The starting design is a 65-residue minibinder directed at a replication initiation factor domain-containing protein from Bacillota. All structures and binding outcomes described here are predictions, and none comes from an assay.

Target sequence: LLFDYVRIRFPTLDIQHVINDILKLNIDYMLHEDFGHYKYTEHYYIGDVFVYTSQDKEKGVLLELKGKGCRQFESYLLAQERSWYDFLMDALVDGGVMKRIDLAINDRTGLLDIPELIEKCKNEECR

Starting design: NEAEEFMRIVRLVLKNMNEEEEEEEEEEEEEEEEEVEVRPVWTAYEKNGYATLKVTLELIRRKRQ

Modelled complex:
């Protein structure tokens, strides 16, 4: 089970809270740049973990993990003794909005019923 | 077990995205010009003797009607 993309928006301008309390990282170890993406004006980053911010309360703070960022953050989660699910729940409790999640599952044992999983996903979509 | 974890995550994400879609419909900002949509994309393939399912779950805003 693998995450390949995570994009979550938090409805706050408190960047220290997002980085320190939700991501459980130390903002003092992150680099800061006065430019951003997606109409955000600034960002903080360490390696491939990116956090975008601005002065617009309606944009909030945006976490973005691409492929490499997901591998990096996964190692942080392991050190924090949190699962991906634990992290997602923590983000949701703070009002996080999931903008994009890429998820992969491999049938290494031949026991997975991929057509069944697809059907289950389609059923969840229609709810 | 791994399949159960996969589905648990998919359910969580879709529920969050569907709730956000409803809230954005209630916002005043350009409701008629912008459409919020959950767009699941499923890709199944075989590589190195494994079957793999990938899913992209994305909340998308359309600029025009």
């Amino acid at each position: 089970l693998l995450f390949d993309y995570v994009r979550i928006r938090f409805p706050t301008l408190d960047i220290q809270h997002v980085i320190n309390d939700i991501l459980k990282l130390n903002i003092d170890y992150m680099l800061h740049e006065d430019f951003g993406h997606y109409k955000y004006t600034e960002h903080y980053y360490i390696g491939d973990v990116f956090v975008y911010t601005s002065q617009d309360k309606e944009k909030g703070v945006l976490l973005e993990l691409k492929g490499k960022g997901c591998r990096q953050f996964e190692s942080y989660l392991l050190a924090q003794e949190r699962s991906w699910y634990d992290f997602l729940m923590d983000a949701l409790v703070d009002g996080g909005v999931m903008k994009r999640i890429d998820l992969a599952i491999n049938d290494r044992t031949g026991l997975l019923d991929i057509p069944e999983l697809i059907e289950k996903c389609k059923n969840e979509e229609c709810r | 077990n791994e399949a159960e974890e996969f589905m648990r995550i998919v359910r969580l994400v879709l529920k969050n995205m569907n709730e956000e879609e409803e809230e954005e419909e209630e916002e005043e900002e350009e409701e008629e010009e912008e459409e919020v949509e959950v767009r699941p994309v499923w890709t199944a393939y075989e590589k190195n003797g494994y079957a793999t399912l990938k899913v992209t779950l994305e909340l998308i805003r359309r600029k025009r009607q």

The binder meets the target with a helix and two strands. On the helix, Phe6, Ile9 and Val13 cover a nonpolar surface that includes target Leu103 and Ile101, while Met7 and Leu12 reach the flanking target helices. The second strand pairs with the target's backbone between Lys99 and Asp107, and Trp42 on the first strand rests against target Cys121.

## Trial 1

After Glu5 to Val, Arg8 to Trp and Leu53 to Phe, predicted affinity is about the same. Phe53 keeps the leucine's contacts with target Ile114, Leu117 and Ile118 and extends to Ile105 and Cys121, so this nonpolar site appears to have room for a ring. Trp8 meets target Tyr85 as the arginine did, while Val5 nearly loses target Leu1. The starting design remains the running best.

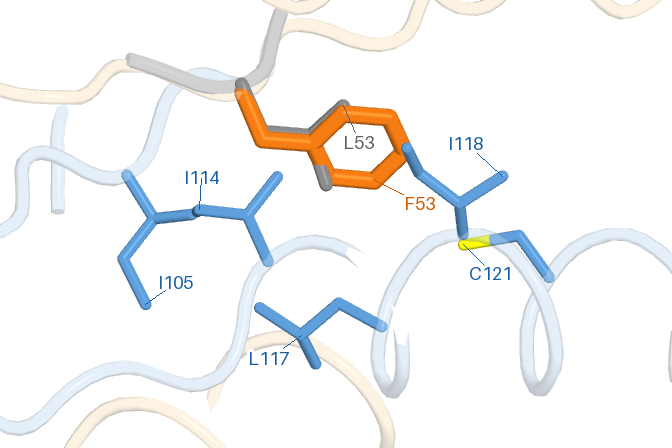
Leu53 to Phe, with the old side chain in gray, the new one in orange, and target Ile105, Ile114, Leu117, Ile118 and Cys121 in blue. Each close-up shows one of several predicted models, with close polar atoms joined by dashes; the text follows the consensus of the predictions, so the two can differ.

## Trial 2

Following Glu2 to Asp, Leu12 to Ala and Ala51 to Pro, the binder is predicted to bind more strongly. Pro51 retains the backbone hydrogen bond to target Asp107 and adds close contact with it, and its ring may stiffen the start of the strand. The other replacements shed contacts: Asp2 loses target Leu1, and Ala12 gives up target Tyr85, Leu88 and Leu92, keeping only Met89. No single replacement can be credited, and all three enter the running best.

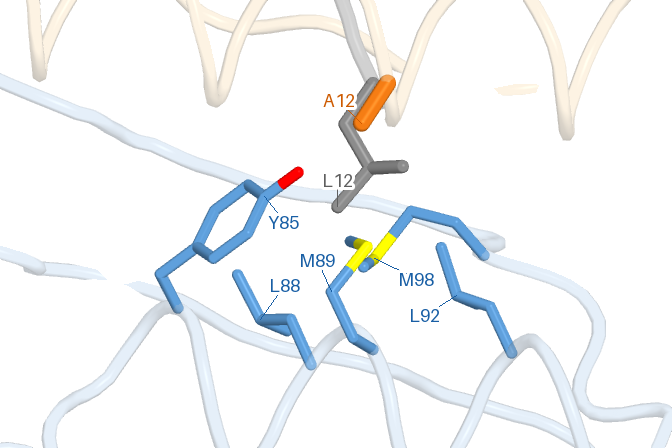
Leu12 to Ala beside target Tyr85, Leu88, Met89 and Leu92.

## Trial 3

Predicted binding deteriorates sharply after Lys54 to Gly, Val55 to Gln and Leu59 to Thr, and the variant cannot be placed reliably on the target. Previously, Lys54 formed a salt bridge with target Asp102, and Val55 and Leu59 paired with target Leu103 and Lys99. A flexible glycine and a polar glutamine facing a leucine could each disrupt this pairing. The variant is discarded.

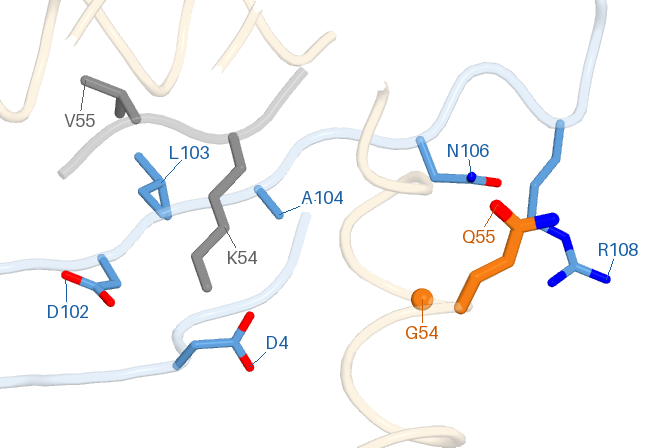
Lys54 to Gly and Val55 to Gln, laid onto the earlier design's pose, near target Asp102, Leu103 and Ala104.

## Trial 4

The variant with Tyr50 to Phe and Leu59 to Phe is predicted to bind worse. Phe50 lacks the hydroxyl but still lies against target Asp107 and Arg108, and Phe59 keeps both backbone and side-chain contact with target Lys99. The contacts do not explain the loss, and neither replacement is kept.

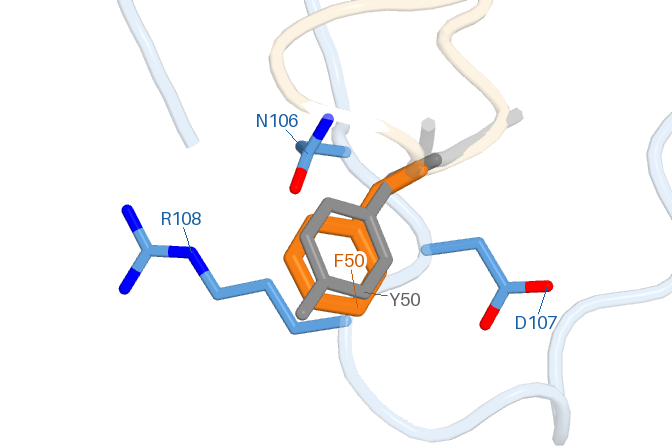
Tyr50 to Phe beside target Asn106, Asp107 and Arg108.

## Trial 5

Under Arg8 to Lys, Val13 to Tyr and Glu24 to Asp, modelled binding is severely impaired. Lys8 stays against target Tyr85, and Asp24 loses only a marginal contact with target Arg9. Tyr13 keeps the valine's partners, target Met98 and Ile101, and adds Arg100 and hydrogen bonds to the target backbone. However, binder Ala12 and Met17 lose contacts, suggesting that the bulky ring displaces the helix. The running best is unchanged.

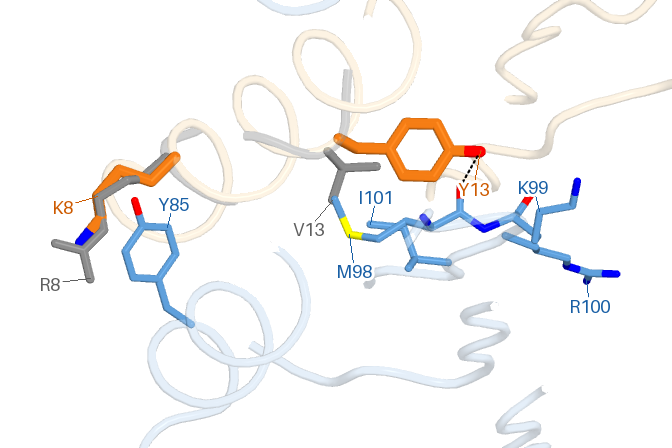
Val13 to Tyr and Arg8 to Lys with target Tyr85, Met98, Lys99, Arg100 and Ile101.

## Trial 6

For Ala3 to Val and Phe6 to Arg, the computed change in binding is a large decrease. No dependable pose emerges. Ala3 only grazed the target, whereas Phe6 lay among target Leu1, Leu103 and Ile105. Burying a charge among these nonpolar side chains is the likelier cause, and both replacements are dropped.

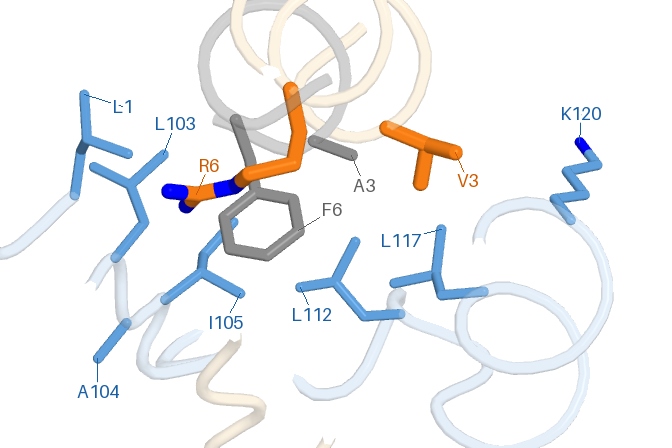
Phe6 to Arg and Ala3 to Val near target Leu1, Leu103, Ile105 and Leu117.

## Trial 7

After Glu24 to Pro, Leu57 to Glu and Glu58 to Asp, predicted affinity is far lower, and the binder's position is uncertain. Leu57 sat against target Ile101, a poor environment for a carboxylate. Glu58 formed a salt bridge with target Arg7, which a shorter aspartate might miss, and proline at the peripheral position 24 could break the helix. Any of these may contribute, and none is retained.

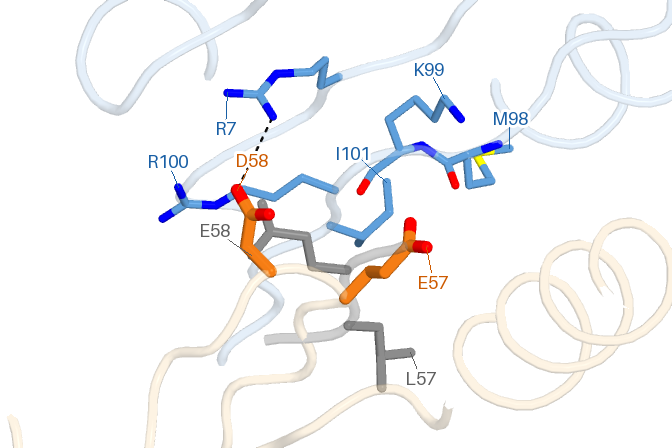
Leu57 to Glu and Glu58 to Asp near target Arg7, Arg100 and Ile101.

## Trial 8

Following Glu28 to Asp, Pro40 to Ile and Glu58 to Arg, the binder is expected to bind about as strongly as before. Loop position 28 stays clear of the target, and Ile40 takes over the proline's contact with target Glu125. Arg58 trades the salt bridge for a positive charge near target Arg7 and Arg100, which suggests that the bridge is dispensable. The running best stands.

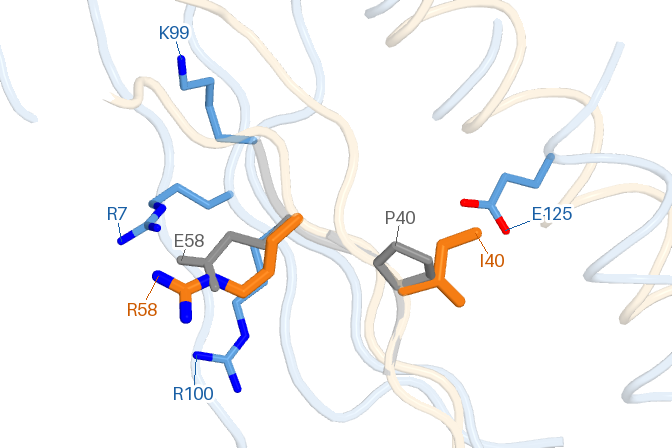
Glu58 to Arg and Pro40 to Ile with target Arg7, Arg100 and Glu125.

## Trial 9

Modelled binding falls steeply after Phe6 to Lys, Glu28 to Tyr and Lys54 to Asn, leaving no trustworthy pose. Glu28 had no stable target contact, but Asn54 cannot reproduce the salt bridge to target Asp102. As in trial 6, a positive charge replaces the ring that lay against target Leu103 and Ile105, pointing again to a need for nonpolar character. The variant is set aside.

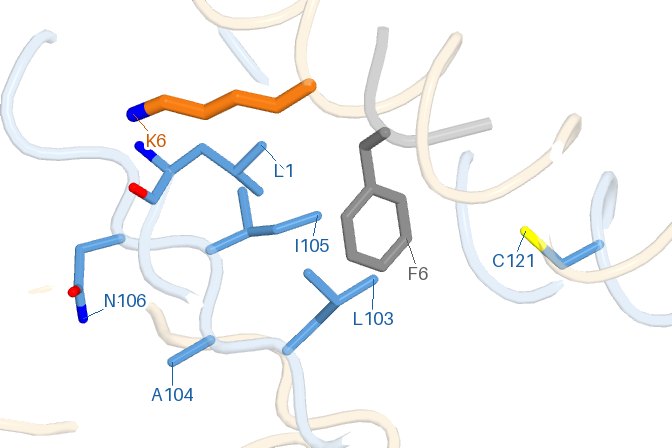
Phe6 to Lys among target Leu1, Leu103, Ala104 and Ile105.

## Trial 10

The variant with Met7 to Leu, Glu31 to Pro and Val55 to Ala is predicted to bind better. Leu7 meets target Leu117, Lys120 and Cys121 as methionine did, with a less flexible side chain. Pro31 lies in a loop away from the target. Ala55 keeps its backbone bond to target Leu103 but loses the side-chain contact, while binder Phe6 gains target Ala104 and Trp42 gains target Glu125. The smaller residue may let the binder settle differently, although its effect is not isolated. All three join the running best.

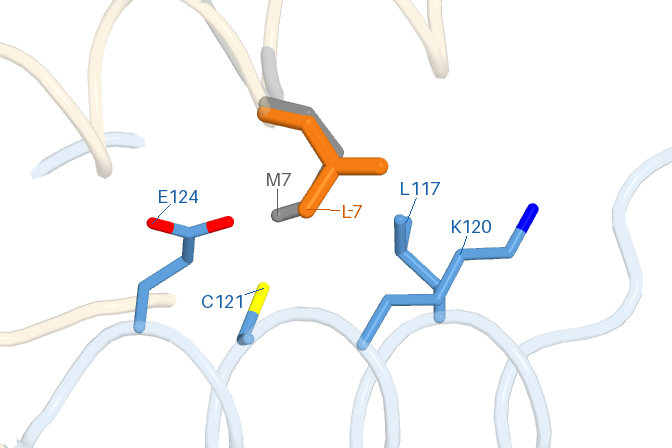
Met7 to Leu against target Leu117, Lys120 and Cys121.

## Trial 11

Predicted binding is preserved under Asn1 to Ser, Ala12 to Leu and Pro40 to Met. Leu12 recovers its broad contact with target Tyr85, Leu88, Met89 and Leu92, Met40 loses target Glu125, and position 1 remains free. Either these effects cancel or filling the site at position 12 adds little. The running best keeps its alanine and is otherwise unchanged too.

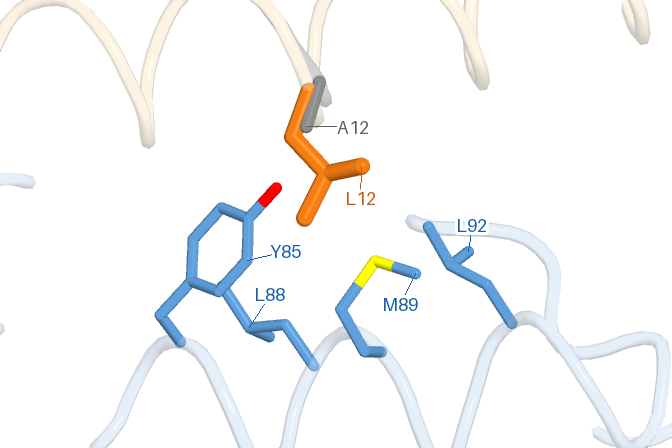
Ala12 to Leu beside target Tyr85, Leu88, Met89 and Leu92.

## Trial 12

For Lys47 to Tyr, Leu53 to Ala and Leu59 to Gln, the predicted change in binding is a decrease. Tyr47, like the lysine, only brushes the target. Ala53 still reaches target Ile114 and Ile118 but loses Leu117, and Gln59 exchanges its packing against target Lys99 for a hydrogen bond. Reduced nonpolar burial along the strand plausibly accounts for the loss, and the variant is not carried forward.

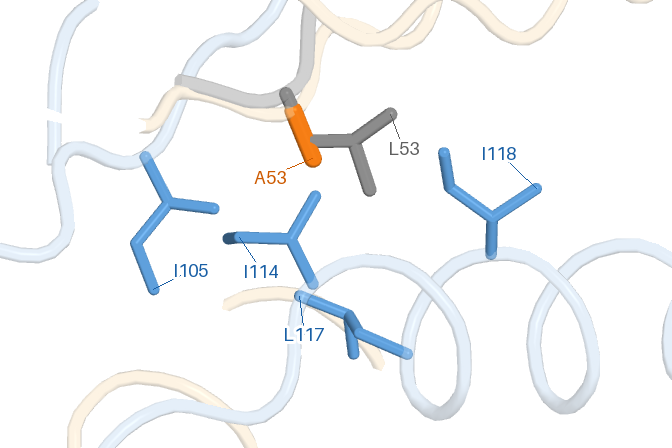
Leu53 to Ala near target Ile105, Ile114, Leu117 and Ile118.

## Trial 13

After Ala12 to Ile, Glu24 to Gln and Leu59 to Phe, computed affinity is lower. Ile12 gains contact with target Tyr85 and Met89, Gln24 stays marginal, and Phe59 keeps the leucine's contacts with target Lys99. These changes give no clear reason for the decline, but Phe59 is shared with trial 4, which makes it a suspect. None is adopted.

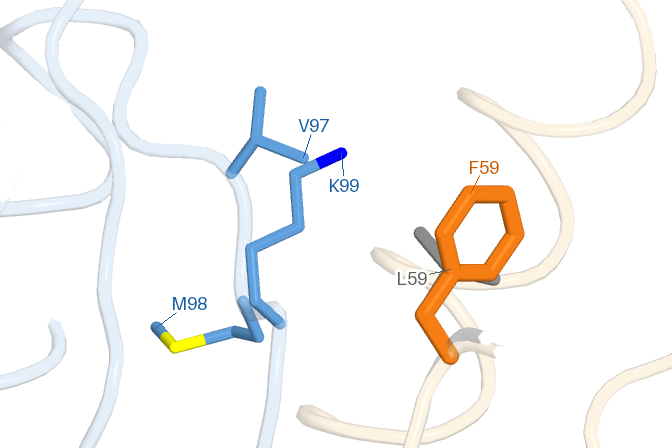
Leu59 to Phe beside target Val97, Met98 and Lys99.

## Trial 14

Following Glu22 to Arg and Lys47 to Arg, the binder is predicted to bind more tightly. Position 22 has no lasting target contact before or after. Lys47 only skimmed target Leu2 and Asn106, whereas Arg47 forms a salt bridge with target Asp4, which binder Lys54 now also lies against. This pairing may outweigh the nearby like charge of target Arg71, although an indirect effect of Arg22 is possible. Both replacements enter the running best.

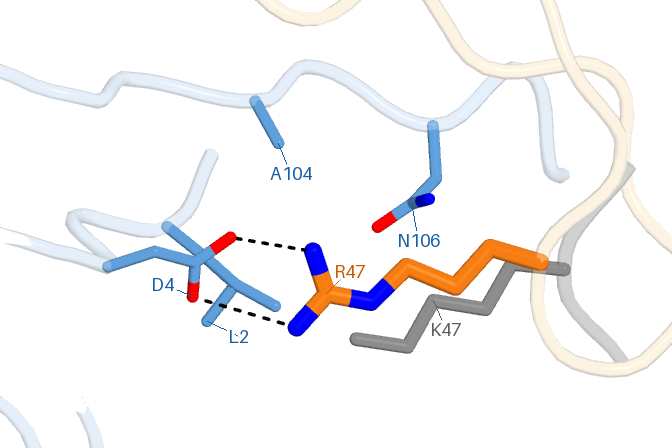
Lys47 to Arg near target Leu2, Asp4 and Asn106.

## Trial 15

Predicted binding deteriorates greatly after Leu14 to Tyr and Trp42 to Leu. Tyr14 shifts from target Glu124 to Glu125. Trp42 spanned target Cys121, Lys122 and Glu125 and hydrogen-bonded to the last, whereas Leu42 reaches only Ile118 and Cys121. Binder Phe6 and Leu7 also lose contacts with this target helix, so its fit against the binder probably loosens. The running best is retained.

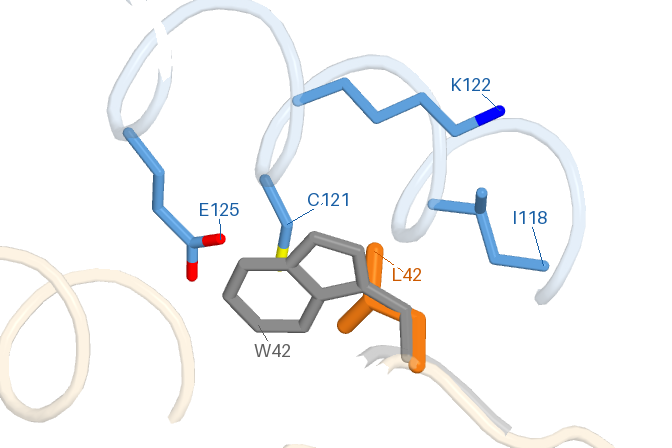
Trp42 to Leu with target Ile118, Cys121, Lys122 and Glu125.

## Trial 16

The variant with Asn1 to Ser, Leu14 to Tyr and Pro40 to Met is expected to bind worse. Ser1 remains free, Tyr14 leaves target Glu124 for Cys126, and Met40 loses target Glu125. Binder Phe6 and Leu7 both lose target Cys121. Because Ser1 and Met40 were tolerated in trial 11, the tyrosine is the likeliest cause. The variant is dropped.

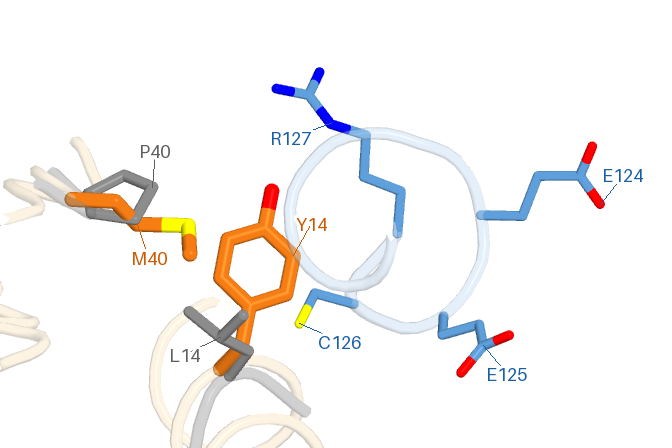
Leu14 to Tyr and Pro40 to Met near target Glu124, Glu125 and Cys126.

## Trial 17

Under Asn1 to Ser and Leu14 to Tyr, modelled binding is impaired. Tyr14 gives up target Glu124 and only grazes Glu125, and binder Arg11 and Pro40 lose packing against these same glutamates. With Ser1 away from the target, the ring at position 14 again appears to fit poorly. The milder loss than in trial 15 suggests that removing Trp42 carried its own cost. Neither replacement is kept.

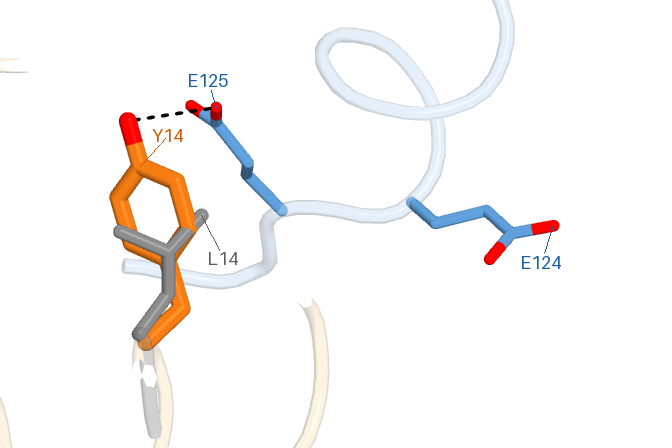
Leu14 to Tyr beside target Glu124 and Glu125.

## The final design

The overall best is the design from trial 14, which has a confidently modelled interface and is predicted to bind far better than the start. It carries Glu2 to Asp, Met7 to Leu, Leu12 to Ala, Glu22 to Arg, Glu31 to Pro, Lys47 to Arg, Ala51 to Pro and Val55 to Ala.

Final design: NDAEEFLRIVRAVLKNMNEEEREEEEEEEEPEEEEVEVRPVWTAYERNGYPTLKATLELIRRKRQ

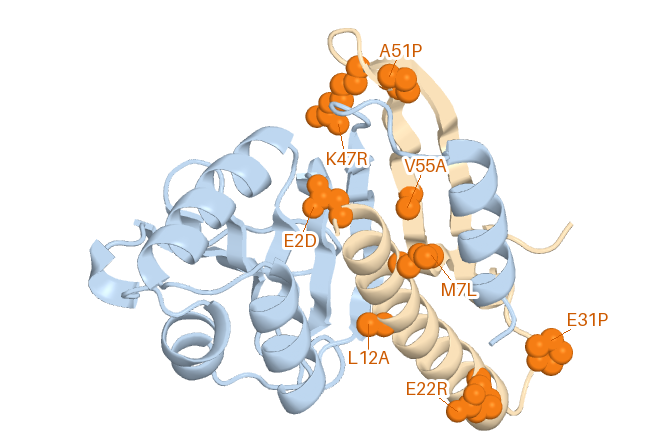
The final complex, with the target in pale blue, the binder in pale orange and side chains that differ from the start as orange spheres.

## What the target favors

The predictions favor a binder that pairs its strand with target residues 99 to 107 and covers the adjoining surface with nonpolar side chains. Because replacements were tested in groups, preferences at single positions are inferences. The core is best served by Phe6 against target Leu103 and Ile105, a compact Val13 near target Met98 and Ile101, and leucines at 7, 14, 53, 57 and 59. Position 53 also accepts phenylalanine, and alanine suffices at 12 and 55. Trp42 suits the target helix around Cys121, while the positive Arg47 and Lys54 complement target Asp4 and Asp102.

The predictions disfavor charge at binder positions 6 and 57, tyrosine at 13 or 14, smaller side chains at 42 or 53, and glycine or glutamine at 54 and 55, respectively. Every variant replacing Leu59 is also predicted to bind worse. Additional contacts alone do not reliably improve predicted binding, and they appear useful only when the helix and paired strand stay in place.